# Tuning a nanobody against a RelE/ParE family toxin

Target, a type II toxin-antitoxin system RelE/ParE family toxin from Lactococcus hodotermopsidis: MRMLVTDSFYEDYNGIIKFLIENNATQKYIAKVESEIKQALDSIEESPYGNPKIEDTPFRKKIRFKYITLYVIYDEFVRVARVFHEKEDWINELD

Starting binder, a 113-residue nanobody: QVQLVESGGGLVQPGRSLRLSCAASGYISSSAPMAWYRQAPGKQRELVASIFSDGTANYADSVKGRFTISRDNGKNTVYLQMNSLKPEDTAVYYCNVGGIFYWGQGTQVTVSS

Backbone model:
């Protein structure tokens, strides 16, 4: 299934990486975070229905490592909408 | 759908400079990050420099003060100015656009006497 990766996902992703840099994370750790997020996207692409829906929303969530990726399934593609650190109040960001 | 066109690699003497360019064709989100990676023979690929859409840049410690990354958002192009080149900078340099999605084929940089 095709994946559409949105501007808002990239904004979230950039925020995650900037946060790690600002807090002196090693390049090895940043590479691990990037790899884990990519593997979450690969898993969504391979099995888009394999993750739970968030009640009362069109979003599904994929949890991997410390990050939550939110996406929506359409007839012909998957829209990858957001990515948050597990400790963020991401439920309030859906509205 | 997205193609990356790299240029500027080559063979140079230590202490000289090279400028790498990578132009992306096709649609790419204006929020997409851009980066340069390198891989020397027998080594893992490593990040050299990255730049966000707002111009914020980050560098590997081994290149800080010698390399400068820049981007032209209007042309979807990323550049790497490499000054004071050393033999240990010898590698294939890869353009990356969109974080984890689009990679160039790489361009060889060789720094040798």
């Amino acid at each position: 299934m095709r994946m559409l990766v949105t501007d808002s996902f990239y904004e979230d992703y950039n925020g995650i990486i900037k946060f790690l840099i600002e807090n002196n994370a090693t390049q090895k750790y940043i590479a691990k975070v990037e790899s884990e997020i990519k593997q979450a996207l690969d898993s969504i692409e391979e099995s888009p229905y394999g993750n739970p829906k968030i009640e009362d929303t069109p979003f599904r969530k994929k949890i991997r490592f410390k990050y939550i990726t939110l996406y929506v399934i359409y007839d012909e593609f998957v829209r990858v909408a957001r990515v948050f650190h597990e400790k963020e109040d991401w439920i309030n960001e859906l509205d | 759908q997205v193609q990356l066109v790299e240029s500027g690699g080559g063979l140079v003497q230590p202490g000289r400079s090279l400028r790498l360019s990578c132009a992306a064709s096709g649609y790419i989100s204006s929020s997409a990050p851009m980066a340069w990676y390198r891989q020397a023979p027998g080594k893992q690929r490593e990040l050299v420099a990255s730049i966000f859409s707002d111009g914020t840049a980050n560098y590997a410690d081994s290149v800080k003060g010698r390399f400068t990354i820049s981007r032209d958002n209007g042309k979807n192009t990323v550049y790497l100015q490499m000054n004071s080149l050393k033999p240990e900078d010898t590698a294939v340099y890869y353009c990356n656009v969109g974080g984890i999605f689009y990679w160039g084929q790489g361009t060889q940089v060789t720094v040798s006497s």

All structures and effects described here were computed, not measured. Residues are numbered sequentially along each chain, not by an antibody scheme.

The site was mostly helical. In the binder's CDR1 loop, S29, A32 and P33 gathered around target Y10, while S29 hydrogen-bonded to target D7 and S31 made a backbone hydrogen bond to target N14. In CDR2, F52 covered target N14, I17, K18 and I21, D54 formed a salt bridge with K18, and N58 rested on I21. CDR3 reached target V5, Y10, K38 and L41. Each variant was built on, and compared with, the best design so far, called the baseline.

## 1. S30R

According to the structural model, S30R left binding to the target essentially unaffected. Serine at this CDR1 position only grazed target D7, and arginine did the same, forming no salt bridge despite the opposite charges. Elsewhere, binder N58 lost contact with target I21. The change was not kept.

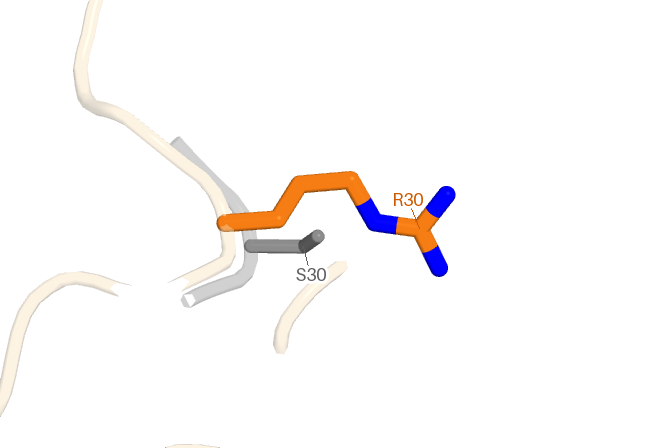
S30R, with the old side chain gray and the new one orange; target residues, blue in the close-ups, are too distant to appear here. Here and below, any dashes link polar atoms that lie close in one sampled model; the text goes by what most predictions agree on, which may be fewer bonds.

## 2. A32F

The A32F variant was predicted to bind far less tightly than the baseline. Alanine in CDR1 had sat against target Y10, whereas the variant could not be placed reliably. A space suited to a methyl group probably could not hold a ring, and A32 stayed.

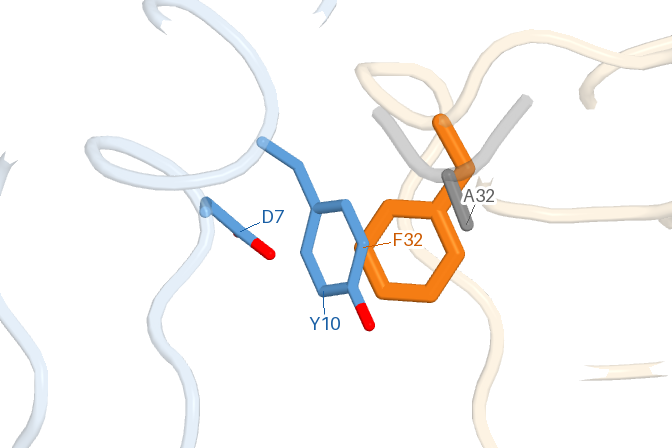
A32F beside target D7 and Y10.

## 3. S29D

Predicted binding after S29D was reduced. The CDR1 serine had hydrogen-bonded to target D7 and leaned on Y10; with aspartate, the docking became uncertain. A plausible reason is that a hydrogen-bond donor gave way to a negative charge facing another. The baseline kept S29.

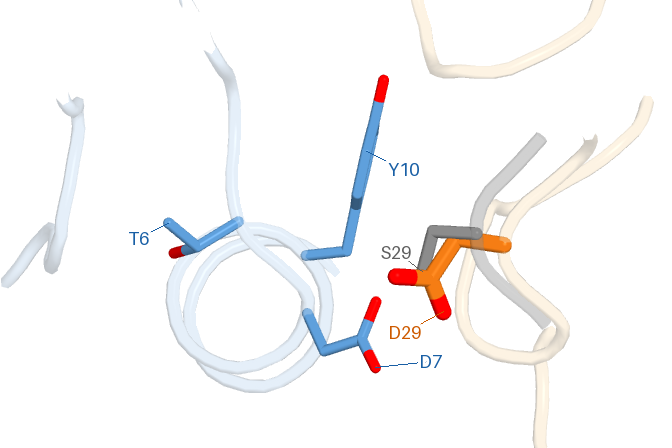
S29D laid onto the earlier design's pose, with target T6, D7 and Y10.

## 4. F52I and I100V

In terms of modelled binding, F52I with I100V put the binder about on par with the baseline. In CDR2, isoleucine kept phenylalanine's contact with target N14 but gave up I17, K18 and I21. In CDR3, valine lay against target D42 instead of K38. New contacts, binder T56 with target I21 and binder F101 with target M3, may have offset the losses. Neither change was retained.

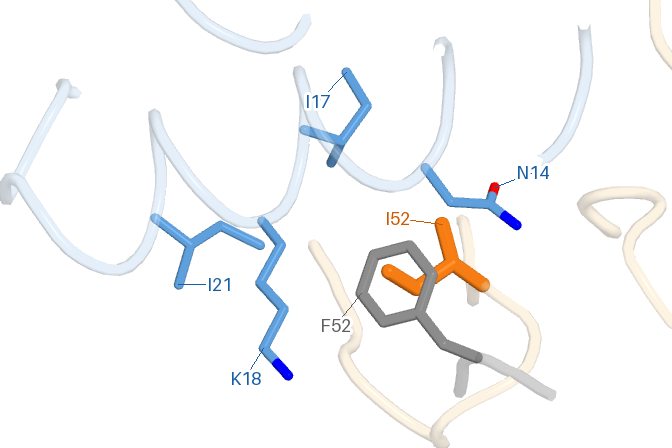
F52I with target N14, I17, K18 and I21.

## 5. S31L and F52L

For the variant with S31L and F52L, the interface was predicted to bind better. In CDR1, L31 preserved the backbone hydrogen bond to target N14 and added packing against D7 and E11. Even charged residues have methylene groups on which leucine can rest.

In CDR2, L52 still met target N14 and K18 but no longer I17 or I21. The added packing suggests a benefit from L31, although neither change was tested alone. Both entered the baseline.

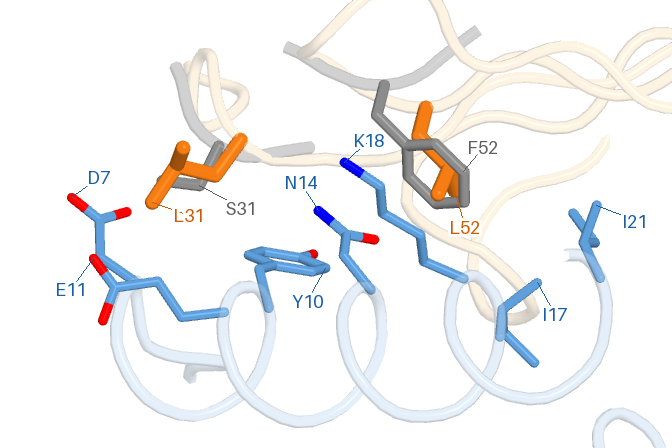
S31L and F52L along target D7, Y10, E11, N14, I17, K18 and I21.

## 6. N58W

According to the model, N58W made little difference to binding. The CDR2 asparagine had contacted only target I21, while tryptophan spread across I17, I21, Q27 and I30. The contacts do not explain why covering more hydrophobic surface brought no gain. N58 remained.

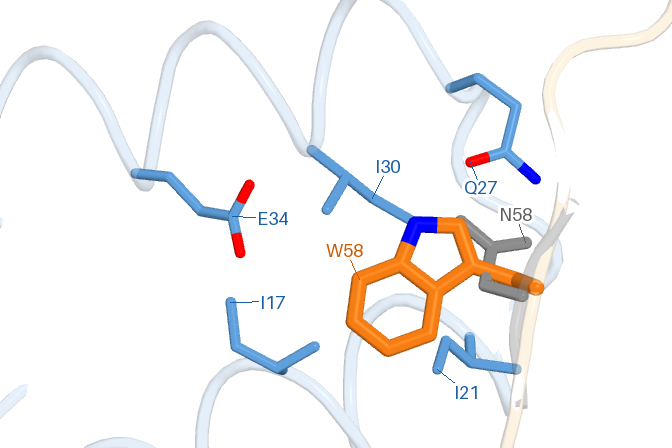
N58W with target I17, I21, Q27, I30 and E34.

## 7. D54Y

The complex with the D54Y variant was computed to be much weaker than the baseline complex. The change removed the CDR2 salt bridge to target K18, and no dependable pose emerged. Losing the charge, adding a bulky ring, or both could have been responsible. D54 was retained.

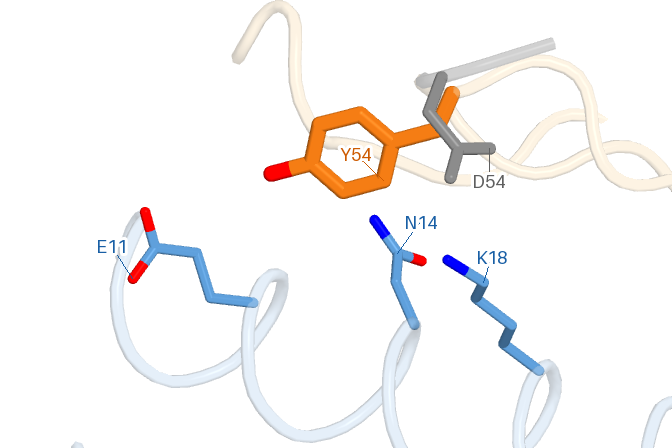
D54Y near target E11, N14 and K18.

## 8. A57T, I100P and F101Q

Binding after A57T, I100P and F101Q was predicted to improve. In CDR2, A57 had made no steady contact, and threonine merely brushed target I21. In the baseline's CDR3, I100 lay against target Y13, E34, K38 and L41; proline kept the last two. Binder F101 had rested on target M3, whereas glutamine met V5 and hydrogen-bonded to Y10.

Proline may have stiffened the loop while glutamine supplied a polar partner for the tyrosine, but their contributions were not separated. All three changes were carried forward.

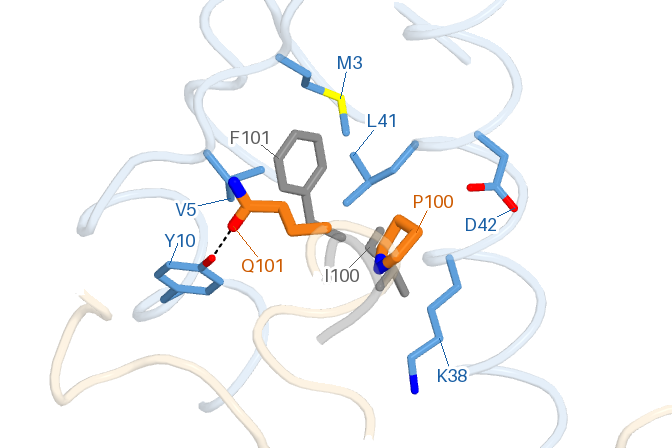
I100P and F101Q, with the old binder laid onto the new pose, near target M3, V5, Y10, K38 and L41.

## 9. T56I and P100Q

In predicted binding, T56I with P100Q made the binder inferior to the baseline. In CDR2, threonine had skimmed target K18 and I21, and isoleucine settled against K18. In CDR3, proline's packing on target K38 and L41 dwindled to a glancing contact with K38, and binder Q101 moved from target V5 to D42. The lost hydrophobic contacts may have outweighed any CDR2 gain. Both changes were dropped.

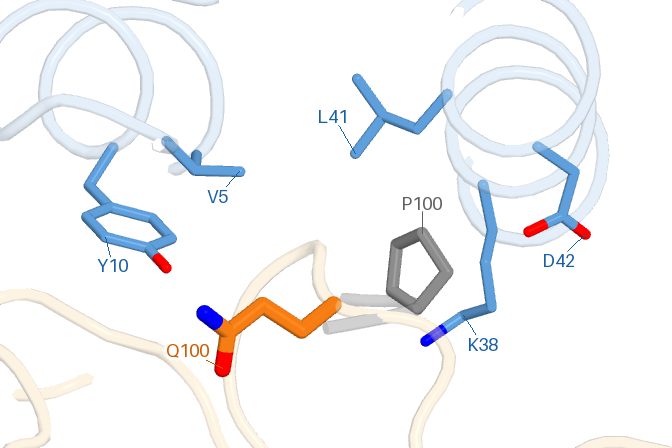
P100Q with target V5, Y10, K38, L41 and D42.

## 10. S53E

For the S53E variant, the interface was predicted to bind far worse. This CDR2 serine had only lightly touched target N14, yet glutamate left the binder without a credible placement. So slight a contact does not explain the loss, though there may have been no room for a longer, charged side chain. S53 stayed.

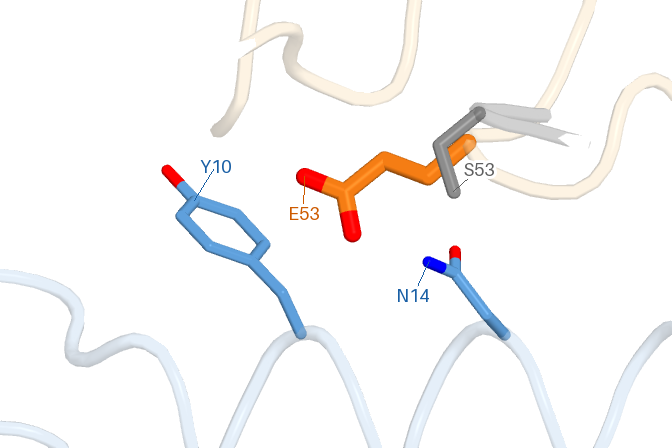
S53E laid onto the earlier design's pose, beside target Y10 and N14.

## 11. N58G

According to the model, N58G increased binding to the target. The CDR2 residue itself did little: asparagine had grazed target Q27 and I30, and glycine grazed I21 and Q27. The pose shifted, however, and the framework gained contacts. Binder Y37 met target A31 and hydrogen-bonded to E34, while binder L47 reached target Q27.

Glycine's backbone freedom may have permitted this new seating, so the benefit could have arisen away from the changed residue. G58 joined the baseline.

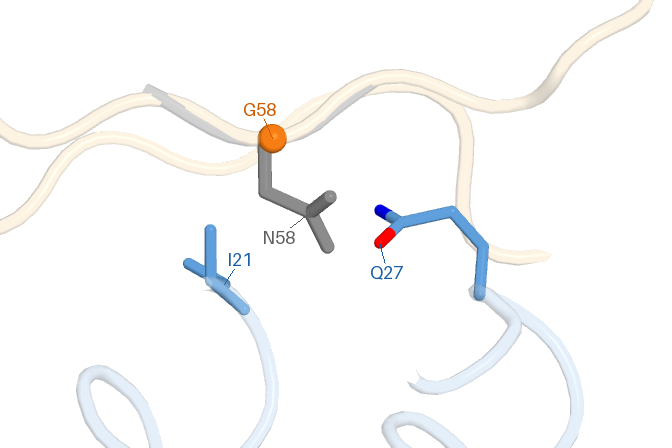
N58G, with the old binder laid onto the new pose, near target I21 and Q27.

## 12. P33R

The P33R variant was predicted to bind more tightly than the baseline. Proline in CDR1 had contacted target Y10 and Y13; arginine kept Y13 and formed a salt bridge with E34. Its long hydrocarbon stem and charged tip probably suited this pairing of a ring and an acid.

Binder P100 also gained contact with target E34 but lost L41, while binder L31 and Q101 lost packing on target Y10 and V5, respectively. R33 was kept.

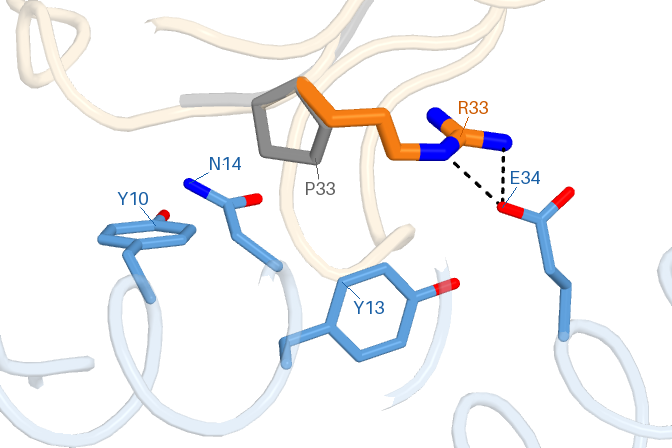
P33R among target Y10, Y13, N14 and E34.

## 13. L52Y and Y102W

Computed binding after L52Y and Y102W was sharply reduced. L52 in CDR2 had packed against target I17 and K18, and Y102 in CDR3 had just reached target Y10. The variant had no trustworthy pose. Added bulk may have interfered, but phenylalanine had fitted at position 52 earlier, and neither change could be singled out. Both were discarded.

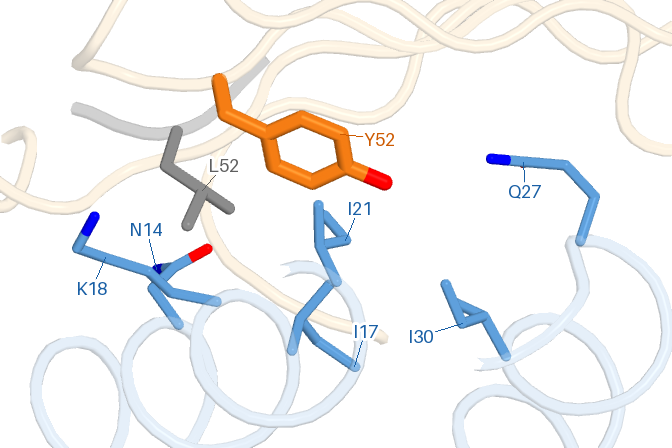
L52Y with target N14, I17, K18, I21, Q27 and I30.

## 14. G58V

In terms of expected binding, G58V made the binder far inferior to the baseline. Where the CDR2 glycine had skimmed target I21 and Q27, valine pressed on I30. Binder Y37 lost both target A31 and its hydrogen bond to E34, and binder L47 moved from target Q27 to A31.

New packing of binder L31 on target Y10, and a hydrogen bond from binder R33 to target Y13, did not compensate. The branched side chain probably disturbed the seating that glycine allowed; tryptophan had been tolerated, but before the pose shifted. G58 remained.

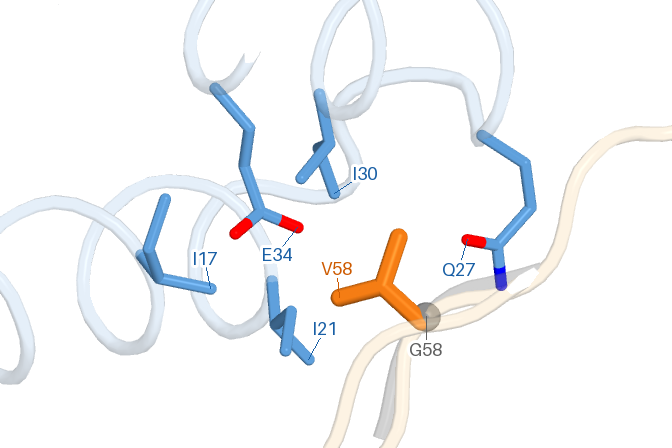
G58V, with the old binder laid onto the new pose, near target I17, I21, Q27, I30 and E34.

## 15. L31Y, A32W and L52Q

For the variant with L31Y, A32W and L52Q, the modelled interface bound much worse. In CDR1, L31 had engaged target D7, E11 and N14, and A32 had touched Y10; in CDR2, L52 had covered target I17 and K18. No reliable arrangement replaced these contacts. Given the result for A32F, crowding by W32 was a likely contributor, though the other changes may also have hurt. None was kept.

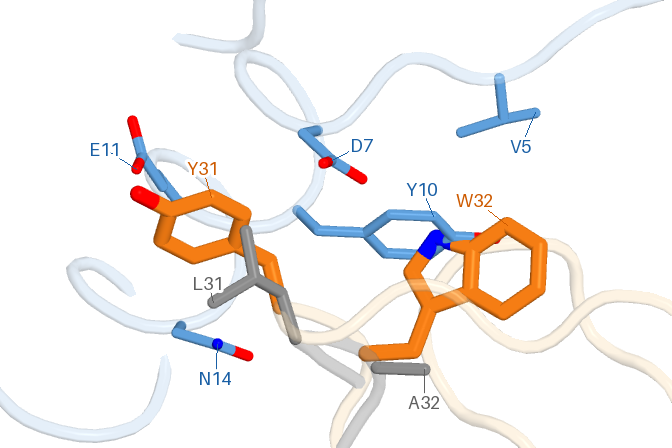
L31Y and A32W laid onto the earlier design's pose, with target V5, D7, Y10, E11 and N14.

## 16. L52W, G98Y and G99I

According to the model, L52W, G98Y and G99I together greatly decreased binding. Binder L52 had rested on target I17 and K18. Both CDR3 glycines had lain lightly against target Y10 and Y13, with G99 also near F9, I37 and L41. The variant could not be positioned with confidence, perhaps because three larger side chains crowded the interface or the loop needed glycine's flexibility. The baseline stood.

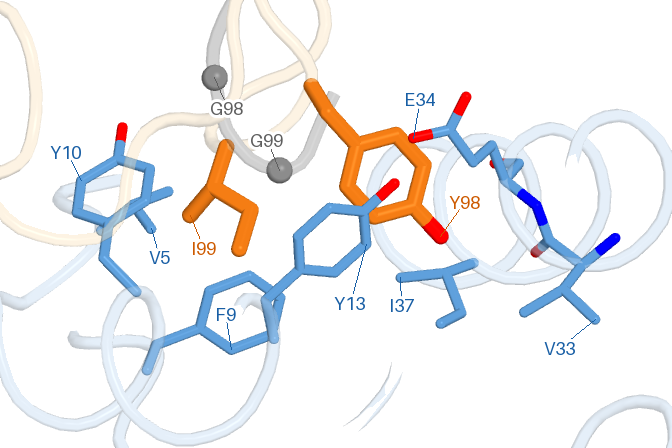
G98Y and G99I laid onto the earlier design's pose, with target residues including F9, Y10, Y13 and I37.

## 17. L31W, Y59L and G99L

The variant with L31W, Y59L and G99L was predicted to bind far less tightly than the baseline. In CDR1, W31 kept target E11 and the backbone hydrogen bond to N14 but exchanged D7 for Y10. CDR2 position 59 barely reached target Q27 either way. In CDR3, L99 turned glycine's light contacts with target F9, Y13 and L41 into packing.

Elsewhere, binder L47 gained target A31, but binder A32, R33 and Y37 lost their packing on target Y10, Y13 and A31, respectively. The larger residues may have displaced useful neighbours. These changes were not adopted.

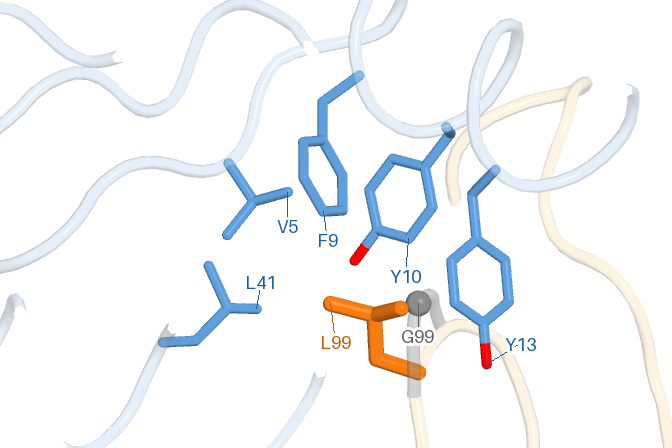
G99L with target V5, F9, Y10, Y13 and L41.

## The final design and what the target wants

The best design carried S31L, P33R, F52L, A57T, N58G, I100P and F101Q. It was predicted to bind far better than the start, with a confidently modelled interface.

Final sequence: QVQLVESGGGLVQPGRSLRLSCAASGYISSLARMAWYRQAPGKQRELVASILSDGTTGYADSVKGRFTISRDNGKNTVYLQMNSLKPEDTAVYYCNVGGPQYWGQGTQVTVSS

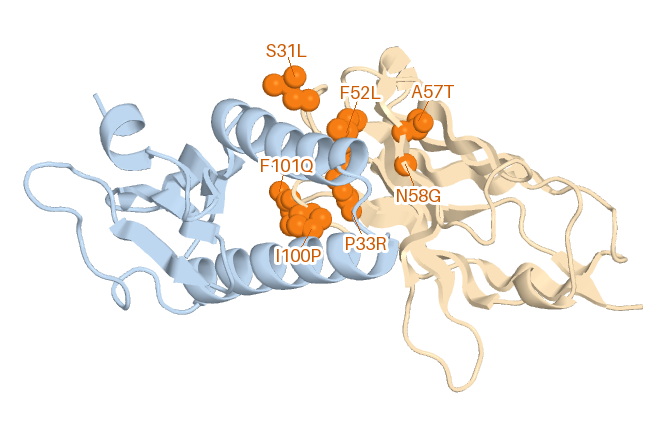
The whole final complex, with the target pale blue, the binder pale orange and side chains that differ from the start as orange spheres.

In CDR1, the predictions favored small residues around target Y10: S29, which hydrogen-bonded to target D7, and A32. They also favored leucine at 31 against target D7 and E11, and arginine at 33 spanning target Y13 and E34.

In CDR2, they favored a moderately sized hydrophobic residue at 52 over target I17 and K18, serine at 53 hydrogen-bonding to target N14, and an acid at 54 paired with K18, with binder T56 on target I21. Glycine at 58 appeared to let framework Y37 and L47 engage the target from Q27 to E34.

In CDR3, they favored proline at 100 against target Y13, E34 and K38, and glutamine at 101 hydrogen-bonding to target Y10. Like the two new leucines, these were gained only in combination.

The predictions argued against bulk at binder position 32, acids at 29 or 53, tyrosine at 54, valine at 58 and, from combined changes only, enlarging G98 or G99. Overall, they favored matched polar partners and close seating over simply adding larger side chains.